The target was a PPC domain-containing DNA-binding protein from an unclassified Spiroplasma, possibly represented here by a single domain. Its site spanned a helix and neighbouring strands and loops, with hydrophobic side chains lying among charged and polar ones.

Target sequence: MKLKMLQSNVYALRLEVEEEIVSTLEKIMLEKQWGFCQIQGIGAVKNCTLGYYVLERQDYDWVTISEMLELTSAMGSIAWDAMNPNIPLVHCHITVGNSEHKPFAGHLKSADIALTGEFFITVVSKEKVFRKIIPPHNIKLWDLN

The starting design was an 88-residue helical minibinder: NIYFNDAQERFLRLFIHNPDLLEQFLKYPKEMSKDVKEFAEFIEKKKPKNPDEAVTEFLKERPKFSEKEVLSIVQDMIKDFSEKILKQ

All structures and binding outcomes described here were predicted computationally rather than measured.

The first mutant combined L21F, in binder helix 2, with L86V, in helix 5. The leucines had rested against target K27 and N86, respectively. The mutant was predicted to bind far worse. F21 reached target K27, L30 and E31, V86 scarcely met target N86, and binder N18 lost its hydrogen bond to the backbone of target S23. The larger ring may have displaced its neighbours, although the edits were not separated.

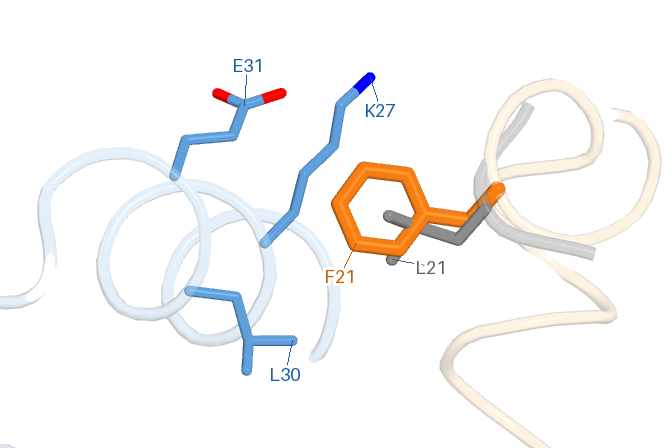
L21F beside target K27, L30 and E31, with the old side chain in gray, the new one in orange and target residues in blue. Here and below, any dashes link polar atoms that lie close in one sampled model; some don't hold up in repeat predictions, and the text doesn't count them.

E9D shortened a helix 1 glutamate that packed against target K109 and formed a salt bridge with it. The edit was expected to reduce affinity. Aspartate only grazed the lysine, suggesting that reach mattered as well as charge.

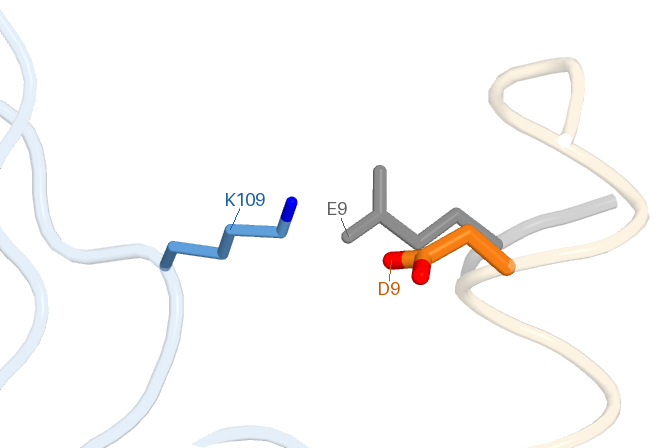
E9D beside target K109.

R13H replaced a helix 1 arginine that lay against target K109 despite their like charges. The modelled interface deteriorated. Histidine contacted target E20 and hydrogen-bonded to target S110, but binder E9 no longer packed against target K109, a loss that may have outweighed any relief of repulsion.

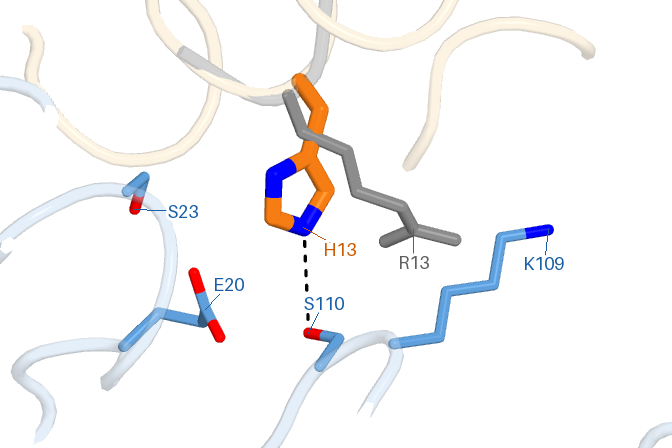
R13H among target E20, S23, K109 and S110.

F11V and D20E altered a helix 1 ring resting on target I87 and a helix 2 aspartate paired with target K27. Together they were predicted to be deleterious. Glutamate kept the salt bridge, whereas valine hardly reached target I87, making lost hydrophobic packing a plausible, though unisolated, cause.

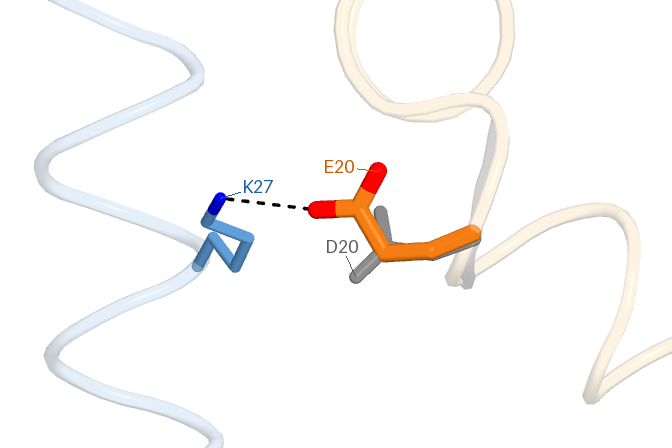
D20E beside target K27.

A7D introduced an acid in helix 1, where alanine had only brushed target D81 and N84. This mutant was predicted to bind better and replaced the starting design as the running best. D7 formed a salt bridge with target K140, which apparently outweighed its proximity to the acidic target D81. Binder R10 lost its salt bridge to target E26 and its hydrogen bond to the backbone of target V90, so neither seemed essential.

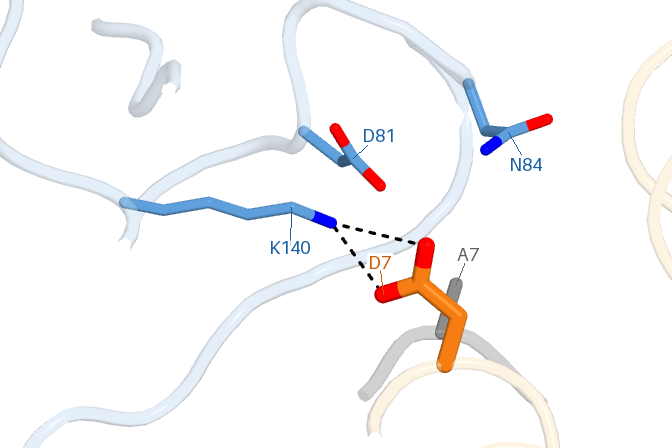
A7D near target D81, N84 and K140.

On this background, F11Y added a hydroxyl to the ring contacting target I87. The modelled interface deteriorated sharply. Tyrosine hydrogen-bonded to target D81 and N84, but the binder shifted and its H17 left target E20. Accommodating the hydroxyl probably cost more than the new bonds returned.

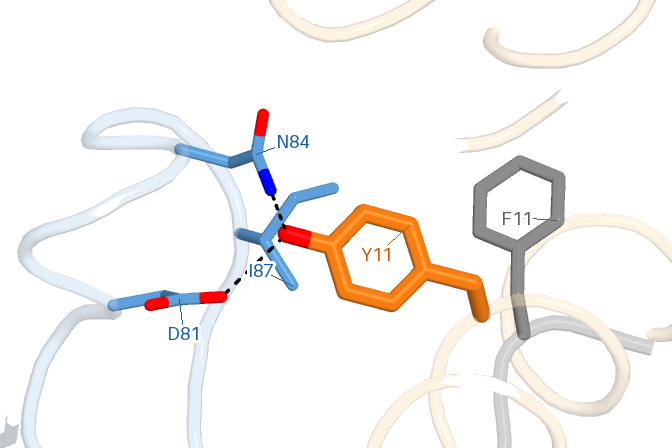
F11Y among target D81, N84 and I87.

R13Y and L14P changed adjacent helix 1 residues, the arginine then touching target K109 and S110 and the leucine target L30. The pair was expected to reduce affinity greatly. The binder could not be placed reliably, leaving its contacts unknown. Proline lacks a backbone amide hydrogen and may have disrupted the helix, though tyrosine could also have contributed.

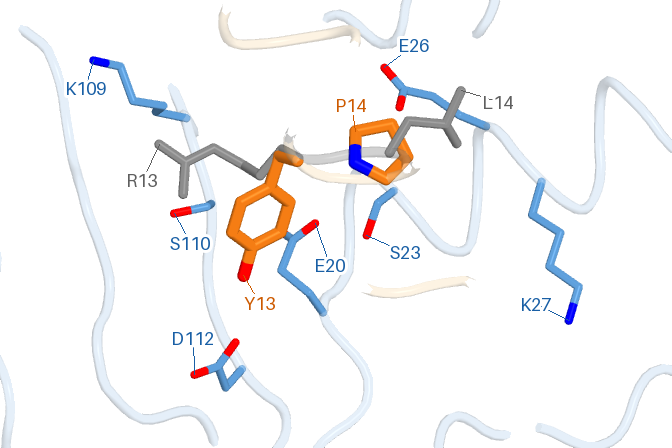
R13Y and L14P laid onto the earlier design's pose, near target residues including E26, K27, K109 and S110.

The next mutant carried N18E and D20L. The loop asparagine had hydrogen-bonded to the backbone of target S23 and leaned on target K27, the aspartate's salt-bridge partner. Predicted binding was far worse, and no dependable arrangement emerged. A glutamate side chain cannot ordinarily donate a hydrogen bond and leucine has no charge, so both polar links were probably forfeited.

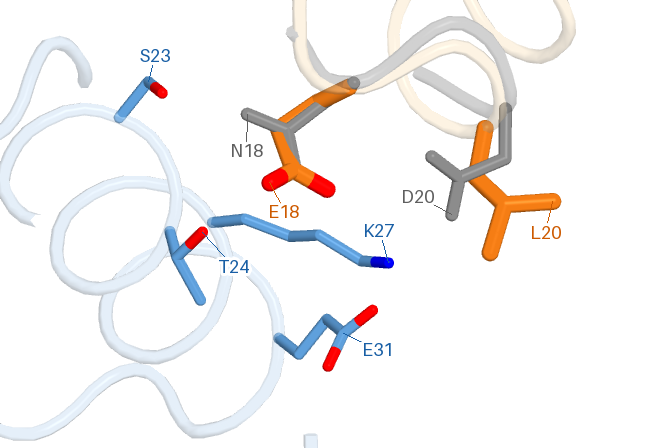
N18E and D20L laid onto the earlier design's pose, near target S23, T24, K27 and E31.

In helix 5, I78S replaced an isoleucine lying against target N84 and I87. The edit was predicted to be deleterious. Serine retained only a glancing contact with target I87 and was presumably too small and polar to cover this loop.

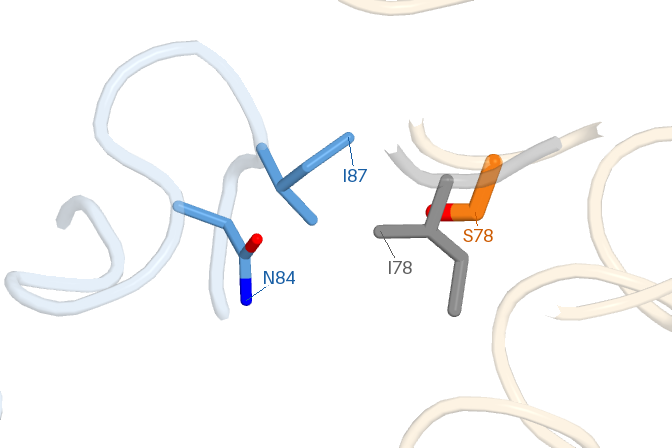
I78S beside target N84 and I87.

E41Y changed a helix 3 glutamate with no persistent target contact. It was predicted to be neutral and was not retained. Tyrosine likewise stayed clear of the target, which probably explained the result.

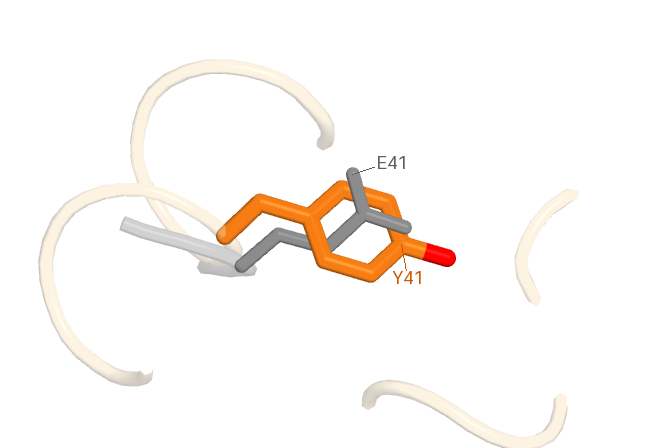
E41Y, with no target residue close enough to be drawn.

D20W placed a bulky aromatic group where aspartate had paired with target K27, close to the acidic target E31. A large loss of affinity was predicted, and the binder's placement became uncertain. Removing the salt bridge, adding bulk, or both may have overwhelmed any benefit of removing the like charge.

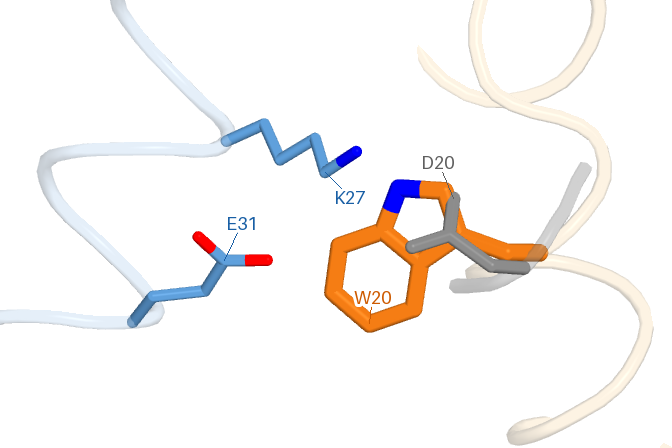
D20W near target K27 and E31.

H17F and N18K altered the end of helix 1 and the following loop, where histidine had touched target E20 and asparagine target S23 and K27. The combination was predicted to be strongly deleterious. F17 now lay against target S23, K27 and L30, and K18 against target L30. Loss of the hydrogen bond to the target backbone may have contributed, but neither edit could be blamed alone.

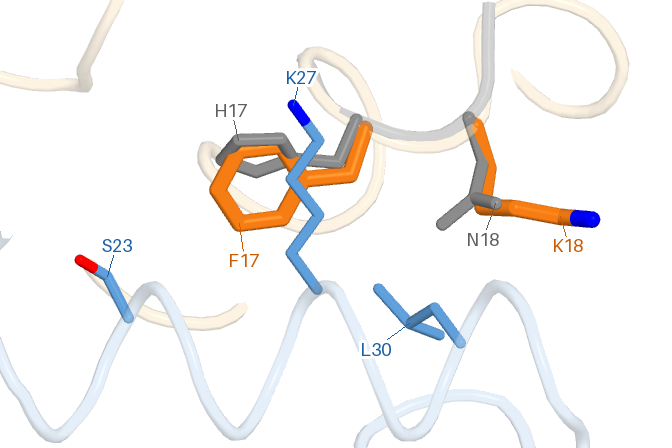
H17F and N18K near target S23, K27 and L30, with the old binder laid onto the new pose.

S82N and L86A both concerned target N86, with which the serine had shared a backbone hydrogen bond and against which the leucine had packed. The modelled interface improved, and both edits joined A7D in the running best. N82 kept that bond, added another to the backbone of target N86 and packed against target N84 and I87, while A86 made little contact. Asparagine's longer amide plausibly suited this loop, although the gain belonged to the pair.

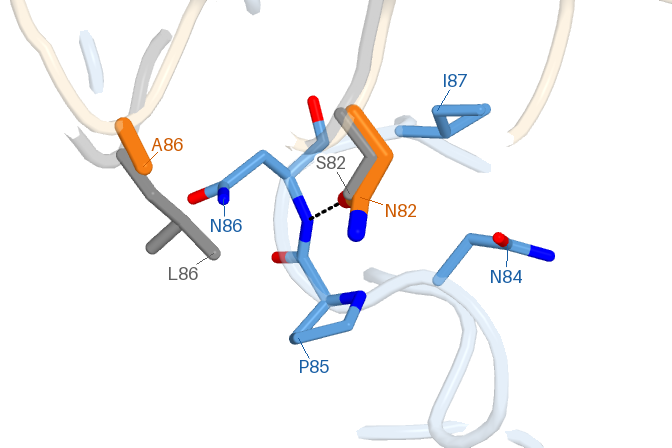
S82N and L86A beside target N84, P85, N86 and I87.

K64R exchanged basic residues at a binder loop position that had no lasting contact with the target. Predicted binding was essentially unchanged, and lysine was kept. Arginine also found no partner, as might be expected away from the interface.

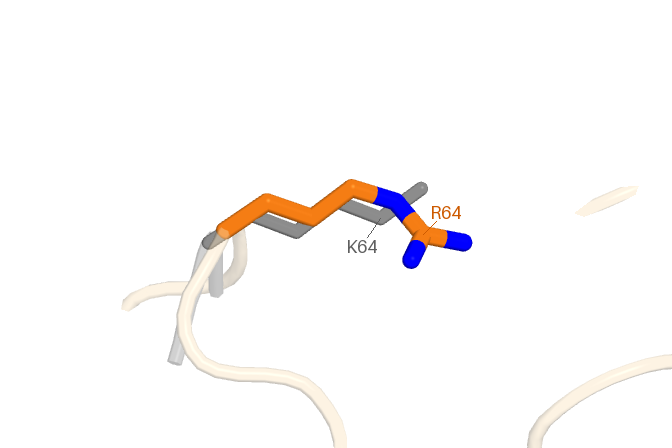
K64R, with no target residue near enough to be shown.

K84Y replaced a helix 5 lysine that did not steadily engage the target. The edit was expected to enhance affinity and entered the running best. Tyrosine made no stable target contact either, but binder I78 regained packing on target N84, N82 added a hydrogen bond to target N86, and I85 reached target L30. The effect was probably indirect, perhaps through the seating of helix 5.

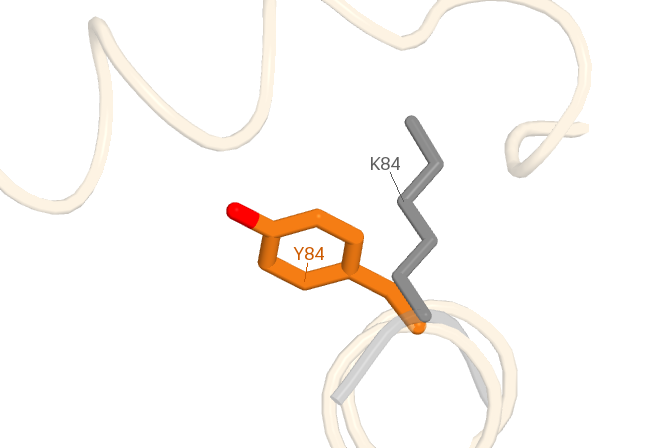
K84Y, with no target residue within drawing distance.

A86I enlarged an alanine that only skimmed target N86. The mutant was predicted to bind worse. Isoleucine touched that residue just as lightly, so the contacts did not explain the result; the lower helix propensity of a β-branched side chain was one possibility.

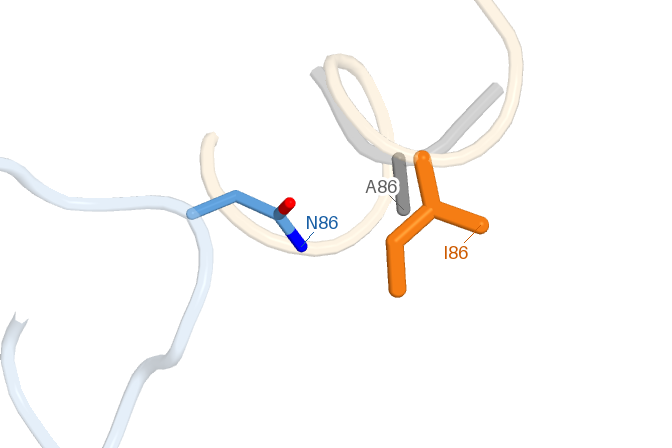
A86I beside target N86.

L21A trimmed a helix 2 leucine that by then made only marginal contact with target L30. The edit was predicted to be severely deleterious, with no reliable binding geometry. So slight a contact hardly accounted for this, and the leucine may instead have supported the binder's own helical packing.

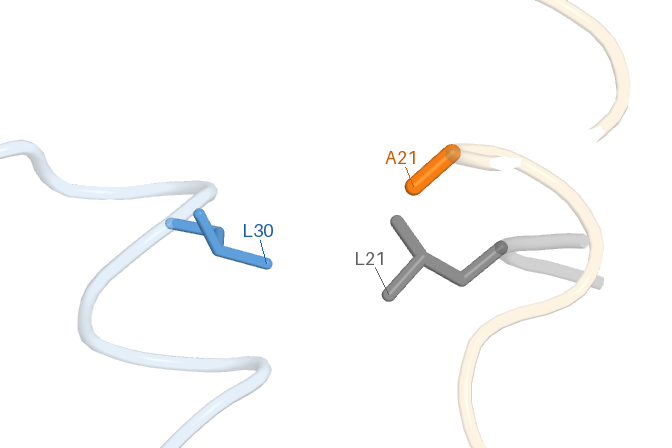
L21A near target L30.

E9D was then combined with N82E. The glutamate had packed and paired with target K109, and the asparagine had contacted target N84, N86 and I87. The modelled interface deteriorated. D9 kept the salt bridge without the packing, while E82 touched target N84 through I87 but lost a backbone hydrogen bond. Binder F11 and I78 also lost their packing on that loop. E9D had been unfavourable alone, so the contribution of N82E remained unclear.

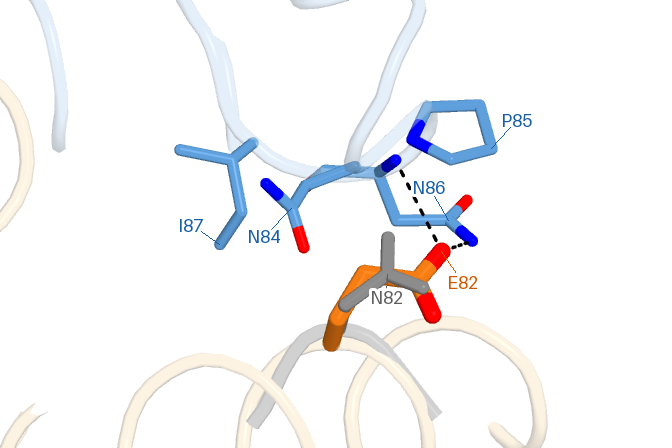
N82E beside target N84, P85, N86 and I87.

The best design overall carried A7D, S82N, K84Y and L86A. It was predicted to bind far better than the starting design, and its interface was modelled with confidence.

Final sequence: NIYFNDDQERFLRLFIHNPDLLEQFLKYPKEMSKDVKEFAEFIEKKKPKNPDEAVTEFLKERPKFSEKEVLSIVQDMIKDFNEYIAKQ

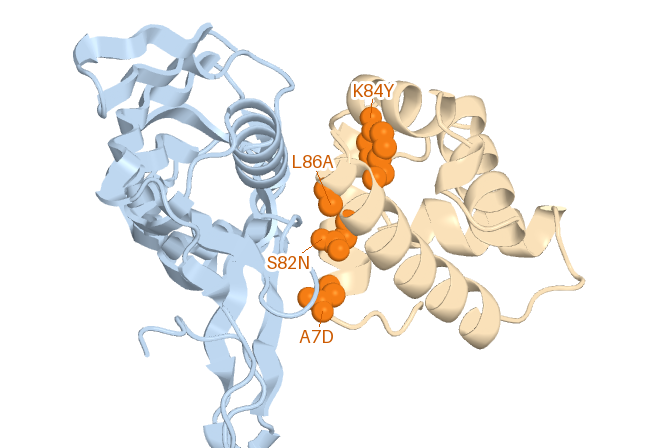
The final complex, with the target in pale blue, the binder in pale orange and the side chains changed from the start as orange spheres.

Taken together, the predictions favoured a binder that met the target's lysines with acids: D7 for target K140, D20 for target K27, and E9, with the full reach of glutamate, for target K109. Hydrophobic binder residues F11, L14, F81 and I85 covered target L30 and I87, and I78 lay against target N84. Binder asparagines 18 and 82 supplied hydrogen bonds to the target backbone at S23 and N86, while binder R10, R13 and H17 added packing along helix 1. Outside these direct contacts, the models preferred leucine at binder position 21, tyrosine over lysine at 84 and alanine over isoleucine at 86.

The predictions argued against shortening binder E9, adding a hydroxyl to F11, or placing histidine at 13, tryptophan at 20, alanine at 21 or serine at 78. Less directly, paired edits cautioned against proline in helix 1 and replacement of N18. Additional contacts were not sufficient in themselves, since several mutants gained some while disturbing established ones and were predicted to bind worse.